The target, a GyrI-like domain-containing protein from a Thermoplasmatota archaeon: MTKIKDMDSKTFISLEYRGPIEDLPYKDYIKKLKKWAKKKKAKPYGKPFFFYYHPYEERDEDKFRIDVAKPIKNFRKGGDGYKIKFLPKMTYAAKNFKGTPSDHQEAFEEIYEWIEEEGYRPYGNRMEVIKRKPKMKKGELRIKSQLRIPVQKKV

The starting design, a 94-residue minibinder: GPDDVDLVDTVEEKPPDKPNEVKIVLKIEVELNGKTVKLDVTVIFTFDPPGVKIIEIKVHFDNGSIVLLRITLDYDNMMIEIEAEVIGVIDANS

Backbone model:
């Protein structure tokens, strides 16, 4: 069920990944982010985020861009591919997700339709908060997450 | 090492001047070799026009070191990225 939620501002340490999500080396990315945060005393917390930069309908793998990010309590200098990102306070439409990467398009489409029906306007990145480590099962990547789309109420 | 720049930041959200804006102040402390320079950078997001802006600030230290502070404002995604690197040093022997 899609619902409206609020998020306080958040700071993230992030790494860019380009390619299909099925090939994303999740364990390696999370290990790198946590190691960096520990080294820099940035106090990581919470669940990892994926930030999607390509439209949910995109099929050209050369256009895929995903930032893998971990919330941190303190800003620190980035470098060597590590970027510090800040999201200001926002309202978002949220839907719990359990499925494969191929299920993302329908799931996001349902959220966008719901947003329009409820009198909101979407903006910004599609986000995915990872609830547990994605697993390969029967040759398919399985994901348990919450999908989020930032919204504004239409004036 | 000696080329490392420490960056200690806080973000303060401010009341917007207009209903379609988000206003924040980046309170940035740039530390190099025990010396600190403080900056306040006010950022205003609007949802029209969207886009990406880059702000570059050269931070000059007493010993002649220069730190380039690069602030990327991604209005489309409501994100701020901050990078810092040492780009110049005046050698005391030169």
């Amino acid at each position: 069920m899609t619902k409206i939620k609020d998020m306080d501002s958040k700071t993230f340490i992030s790494l860019e990944y380009r390619g299909p999500i099925e090939d994303l080396p999740y364990k390696d990315y999370i290990k790198k982010l946590k190691k960096w945060a520990k080294k820099k005393k940035a106090k990581p917390y919470g669940k990892p985020f994926f930030f999607y930069y390509h439209p949910y309908e995109e099929r050209d793998e050369d256009k895929f861009r995903i930032d893998v990010a971990k919330p941190i309590k303190n800003f620190r200098k980035g470098g060597d591919g590590y970027k510090i990102k800040f999201l200001p306070k926002m309202t978002y439409a949220a839907k719990n997700f359990k499925g494969t990467p191929s299920d993302h398009q329908e799931a996001f489409e349902e959220i966008y339709e719901w947003i329009e029906e409820e009198g909101y306007r979407p903006y910004g990145n599609r986000m995915e908060v990872i609830k547990r480590k994605p697993k390969m099962k029967k040759g398919e990547l399985r994901i348990k997450s919450q999908l989020r789309i930032p919204v504004q109420k239409k004036v | 090492g000696p080329d490392d720049v420490d960056l200690v930041d806080t973000v303060e959200e401010k009341p917007p001047d207009k209903p379609n804006e988000v206003k924040i102040v980046l309170k940035i402390e740039v530390e190099l070799n025990g010396k600190t320079v403080k900056l306040d950078v006010t950022v205003i997001f609007t949802f029209d026009p969207p886009g990406v802006k880059i702000i570059e600030i050269k931070v000059h230290f007493d010993n002649g070191s220069i730190v380039l502070l690069r602030i990327t404002l991604d209005y489309d995604n409501m994100m701020i990225e901050i990078e810092a690197e040492v780009i110049g040093v005046i050698d005391a022997n030169s």

The site centered on the target strand running from Lys83 to Leu87, flanked by loops bearing Phe75, Pro88 and Tyr123. Aromatic rings there offered greasy surface, while nearby lysines supplied positive charge. The binder approached mainly with its first and sixth strands and the loop before the sixth. All structures here were modeled, so every effect on binding is a prediction rather than a measurement.

The first trial made D9T in the binder's first strand, where Asp9 lay against target Phe75. Predicted affinity held roughly steady, and the substitution was not kept. Threonine met the same ring and added no new partner.

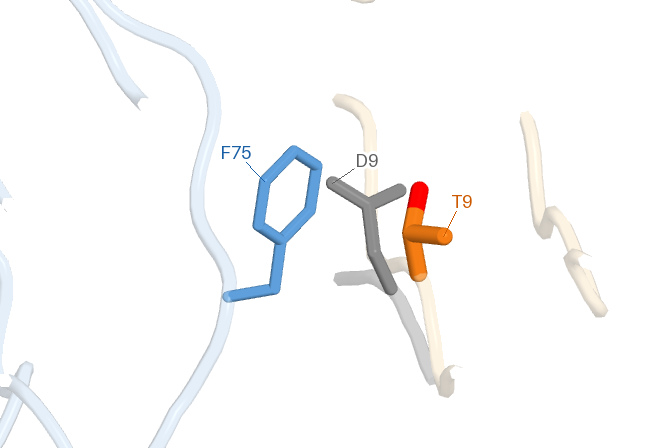
D9T beside target Phe75, with the old side chain gray, the new one orange and target residues blue. Throughout, dashed lines are the polar contacts of just the one model drawn; the description keeps to bonds found in a majority of the models.

I82T changed a sixth-strand isoleucine that also rested on target Phe75. The variant was predicted to associate less readily than the working design and was dropped. It had no reliable modeled placement. Threonine is branched like isoleucine but smaller and polar, so it probably covered the ring poorly.

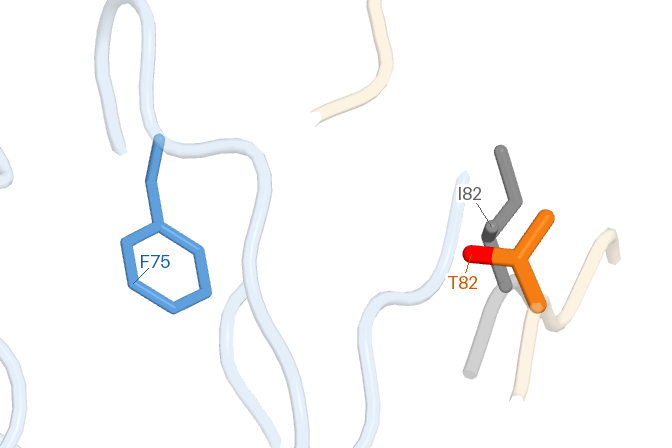
I82T near target Phe75.

Next came I24A + E81L + E83D. Binder Ile24, in the second strand, touched target Phe86; in the sixth, Glu81 formed a salt bridge with target Lys83, and Glu83 had no lasting partner. There was reason to expect weaker binding, and the set was discarded. No dependable complex emerged. Lost hydrophobic bulk or lost charge could be responsible, but the trial did not separate them.

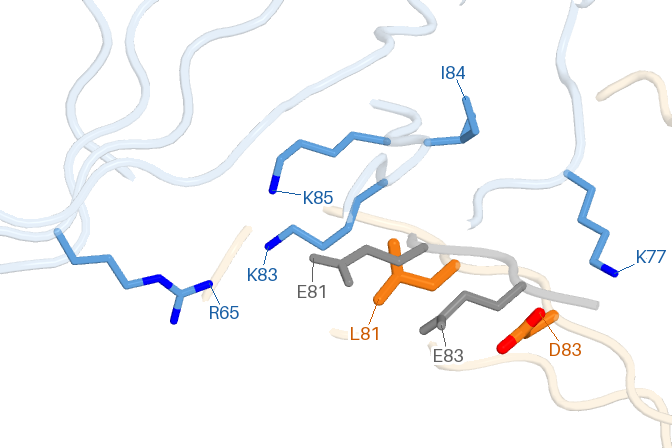
E81L + E83D amid target Arg65, Lys77, Lys83, Ile84 and Lys85.

E81K altered only the binder glutamate paired with target Lys83. As a result, predicted affinity decreased, and glutamate stayed. The variant's position on the target was uncertain. Reversing the charge likely turned attraction into repulsion on this lysine-rich strand.

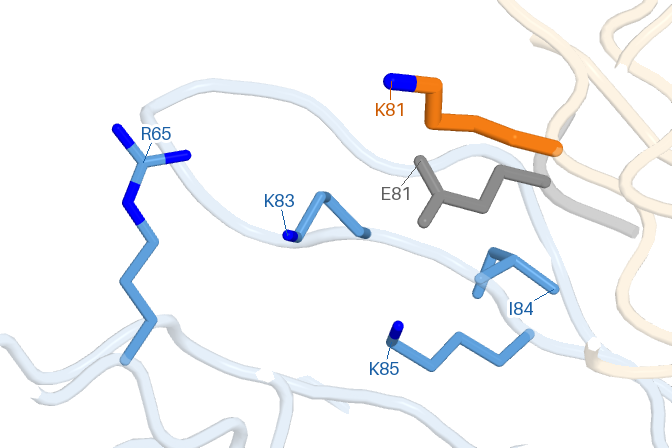
E81K with target Arg65, Lys83, Ile84 and Lys85.

V5S replaced a first-strand valine that only grazed target Lys77. This variant was predicted to associate far more readily and became the working design. Serine made no lasting contact, but the binder shifted. Its Asp6 now reached target Lys40, Arg76 and the Lys77 backbone, while Leu7, Asp9 and Phe47 lost their packing against target Lys77, Phe75 and Tyr123, respectively. The benefit seemed to come from repositioning, though the contacts did not show why serine caused it.

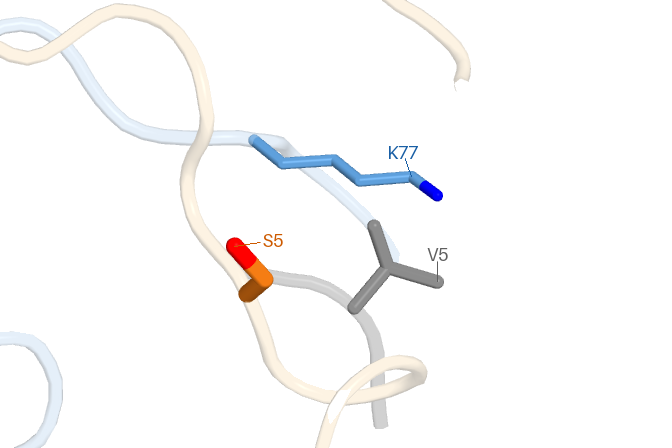
V5S near target Lys77.

I24F put an aromatic ring where the binder's isoleucine met target Phe86. Much weaker binding was expected, and isoleucine was retained. The model gave no trustworthy arrangement. Aromatic rings often pair well, but this space may have been too tight for a large, rigid group.

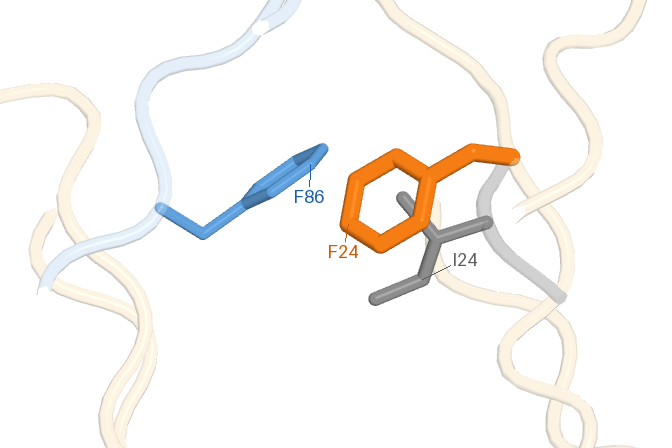
I24F by target Phe86, overlaid on the working design's pose.

I24L tried an isomer of the same isoleucine facing target Phe86. Predicted affinity held about level, so the working design stood. Leucine kept that contact, and binder Met78 additionally reached target Met90. Matching size and aliphatic character apparently mattered more than where the side chain branched.

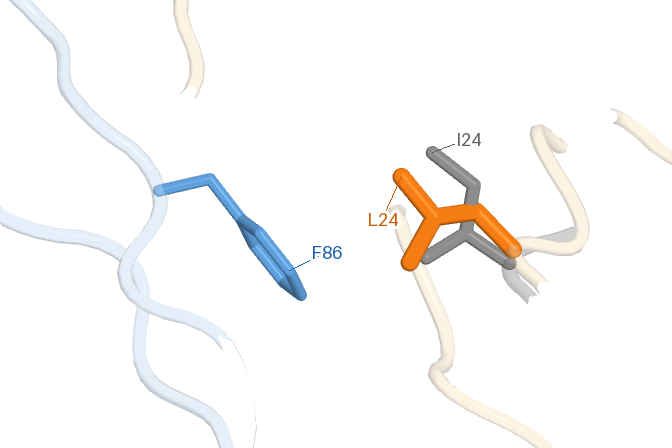
I24L beside target Phe86.

I24W placed tryptophan at that same contact with target Phe86. The variant was predicted to associate far less readily and was set aside. As with phenylalanine, no convincing complex formed, strengthening the inference that the position had room for only a medium-sized side chain.

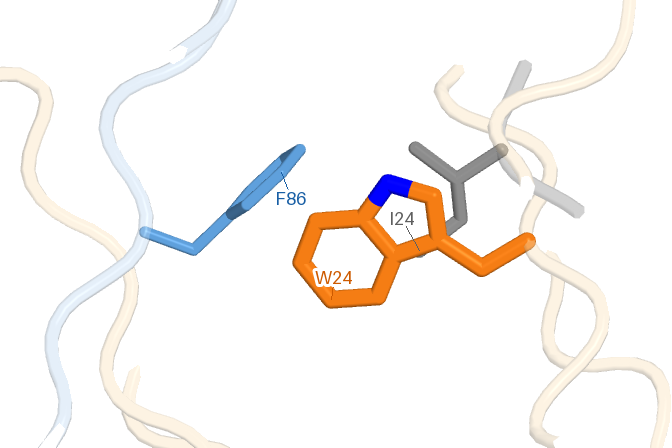
I24W near target Phe86.

D9T was then tried in the shifted design, where binder Asp9 made a backbone hydrogen bond with target Phe75 and a salt bridge with target Arg76. There was reason to expect much stronger binding, and this became the working design. Threonine kept the backbone bond and leaned against the ring. Binder Asp6 took over the bridge to Arg76, giving up its earlier contacts, and binder Val8 settled against target Asn74 and Arg76. Threonine favors strands and may have steadied the pairing of the backbones. A substitution that had been neutral thus paid off in a different setting.

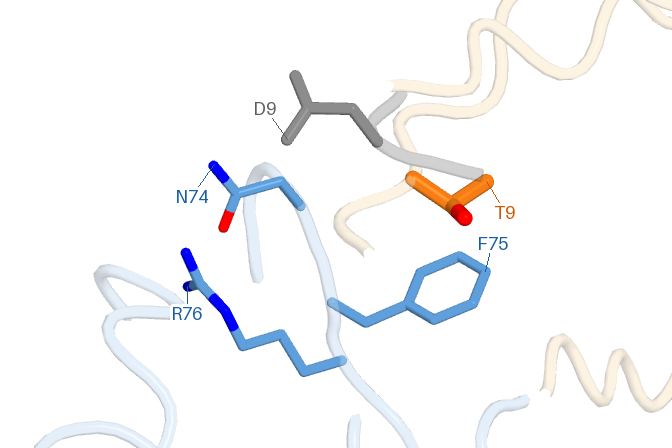
D9T alongside target Asn74, Phe75 and Arg76.

L7V + T10V + D74N followed. In the binder's first strand, Leu7 skimmed target Phe75 and Arg76, and Thr10 skimmed target Lys73 and Asn74; its fifth-strand Asp74 had no steady partner. With these substitutions, predicted affinity increased, and all were carried forward. Val10 nestled against target Asn74, while the other two remained peripheral. Binder Asp6, Phe47 and Asn77 gained packing with target Arg76, Pro88 and Gly124, respectively, although Asn77 left target Tyr53. The valines may have firmed up the strand, but no substitution could be credited individually.

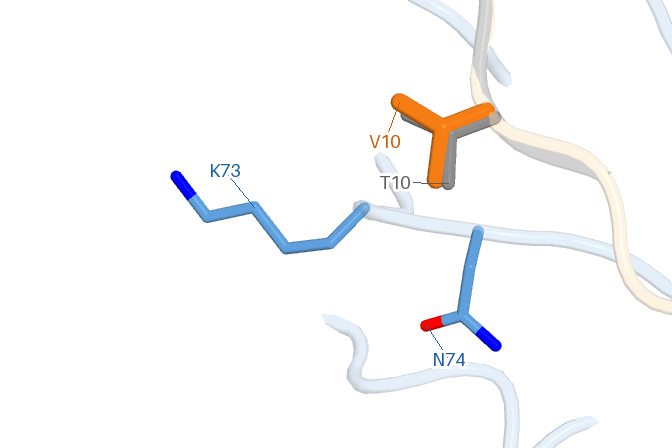
T10V beside target Lys73 and Asn74.

V8R exchanged the binder valine lying across target Asn74 and Arg76. The variant was predicted to associate about as readily as the working design and was not adopted. Arginine kept both contacts, perhaps through its hydrocarbon stem, and bringing like charges together at Arg76 had no evident net cost.

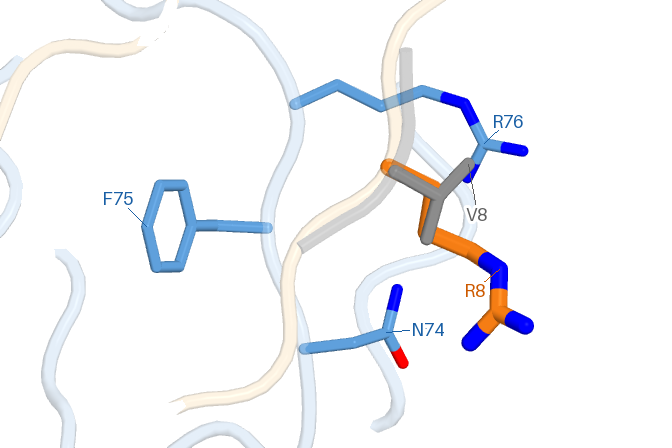
V8R with target Asn74, Phe75 and Arg76.

E85Q removed the charge from a sixth-strand glutamate resting against target Lys77. Binding was expected to be neither stronger nor weaker, and glutamate remained. The similarly shaped glutamine preserved the contact, suggesting that this pairing depended little on charge.

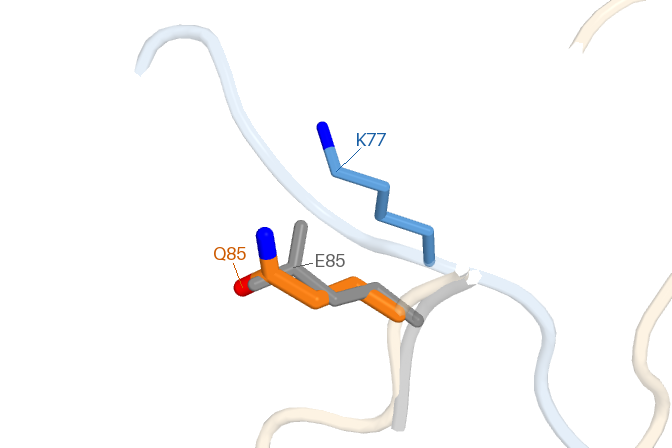
E85Q beside target Lys77.

V8K returned to the binder valine touching target Asn74 and Arg76. Predicted affinity was essentially unchanged, and valine stayed. Lysine maintained the same contacts, as arginine had, so the position was probably open enough for a charged tip to reach solvent.

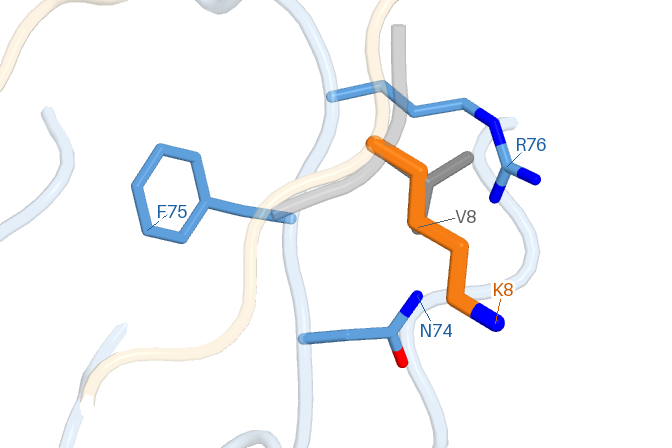
V8K with target Asn74, Phe75 and Arg76.

The next trial combined T9D + N77L + M79Y. Binder Thr9 held target Phe75 by backbone and side chain, and loop residue Asn77 touched target Gly124 and hydrogen-bonded to Asn125. Sixth-strand Met79 lay among target Phe51, Tyr53, Lys85 and Leu87. The variant was predicted to associate far less readily and was rejected. Asp9 scarcely reached Phe75, Leu77 touched target Tyr123 and Gly124 but lost the hydrogen bond, and Tyr79 kept only Tyr53 and Leu87. Binder Asp6 also let go of target Arg76, and new contacts from Val7 and Val10 did not compensate. Undoing D9T plausibly contributed, though the other substitutions were never tested alone.

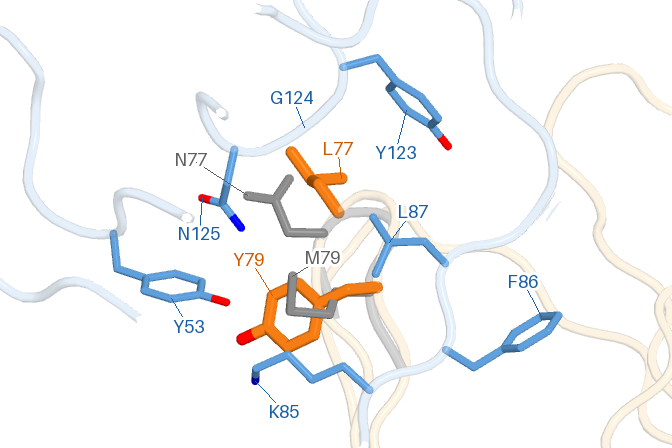
N77L + M79Y among target Tyr53, Lys85, Leu87, Tyr123, Gly124 and Asn125.

In E13R + M78Y + E81D, first-strand Glu13 had touched target Ser9, Pro88 and Lys89, hydrogen-bonding to the lysine's backbone. The binder's loop residue Met78 had spanned target Pro88, Met90, Tyr123 and Gly124, and its Glu81 had met target Lys83 and Lys85. There was reason to expect much weaker binding, and none was kept. The complex could not be modeled with confidence. Charge reversal near Lys89, a bulkier ring or an acid too short for Lys83 could each have contributed.

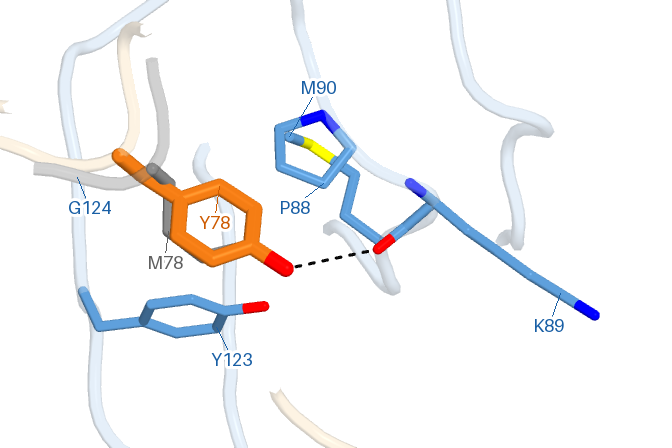
M78Y amid target Pro88, Lys89, Met90, Tyr123 and Gly124.

M78H changed just the binder methionine spanning target Pro88, Met90, Tyr123 and Gly124. Predicted affinity stayed about the same, and methionine was retained. Histidine touched only Tyr123, so methionine's broad reach seemed dispensable. A long contact list need not mark an essential side chain.

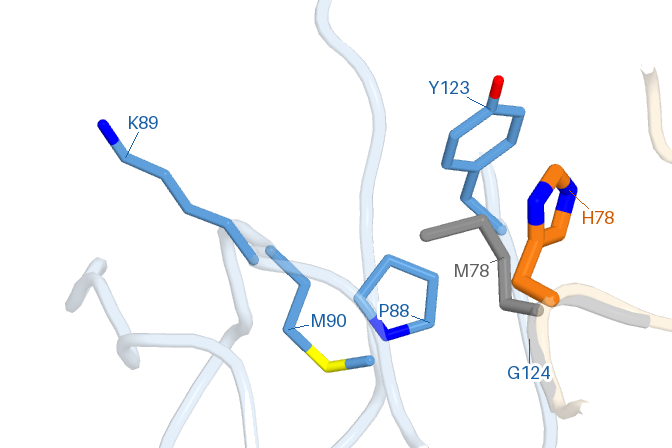
M78H amid target Pro88, Lys89, Met90, Tyr123 and Gly124.

D6E + T9I + D17P involved the binder's Asp6, bridged to target Arg76, its Thr9, paired with target Phe75, and its loop residue Asp17, which had no steady contact. The variant was predicted to associate about as readily as the working design and was not taken forward. Glu6 kept the salt bridge, Ile9 kept both kinds of contact with Phe75, and Pro17 stayed clear. Binder Ser5 and Val7 engaged target Lys77 as binder Glu85 left it. Preserving an acid at position 6 and a branched side chain at 9 probably preserved the fit.

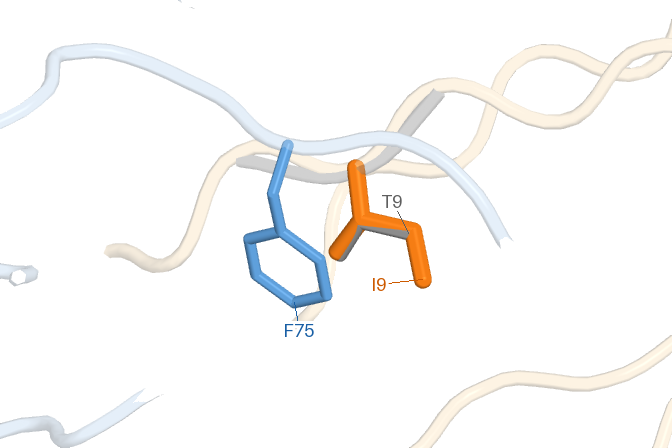
T9I beside target Phe75.

The best design overall carried V5S + L7V + D9T + T10V + D74N. Its modeled interface was confident, and it was predicted to bind far better than the start.

Its sequence: GPDDSDVVTVVEEKPPDKPNEVKIVLKIEVELNGKTVKLDVTVIFTFDPPGVKIIEIKVHFDNGSIVLLRITLNYDNMMIEIEAEVIGVIDANS

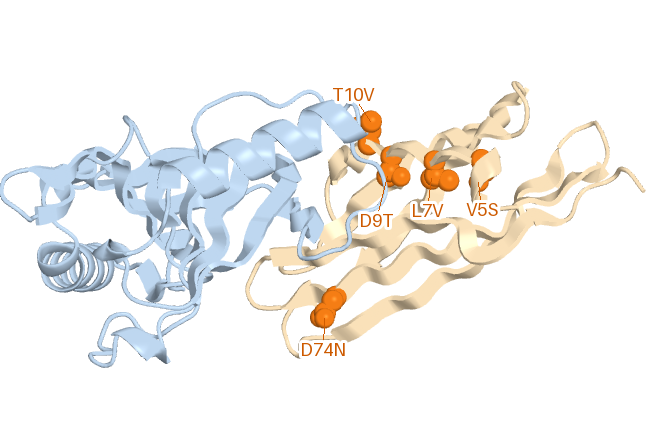
The whole final complex, with the target pale blue, the binder pale orange and side chains that differ from the start as orange spheres.

For this target, the predictions favor a binder that pairs backbones with it, position 9 with target Phe75 and positions 80 and 82 with target Phe86 and Ile84. Around the two phenylalanines, they favor aliphatic cover: isoleucine at binder position 82 and isoleucine or leucine at 24, with Val11 and Ile80 alongside. Position 9 suited a branched residue such as threonine, with serine at 5 accompanying the preferred placement.

The predictions also favor glutamate at binder position 81, facing target Lys83, and are consistent with an acid at 6, facing target Arg76. Binder Glu13, Asn77 and Met79 seem worth keeping, although they were changed only in combinations. Binder positions 8, 78 and 85 tolerated the single substitutions tried. The changes to avoid, on these predictions, are large aromatics at 24, a small polar residue at 82, a positive charge at 81 and a return to aspartate at 9.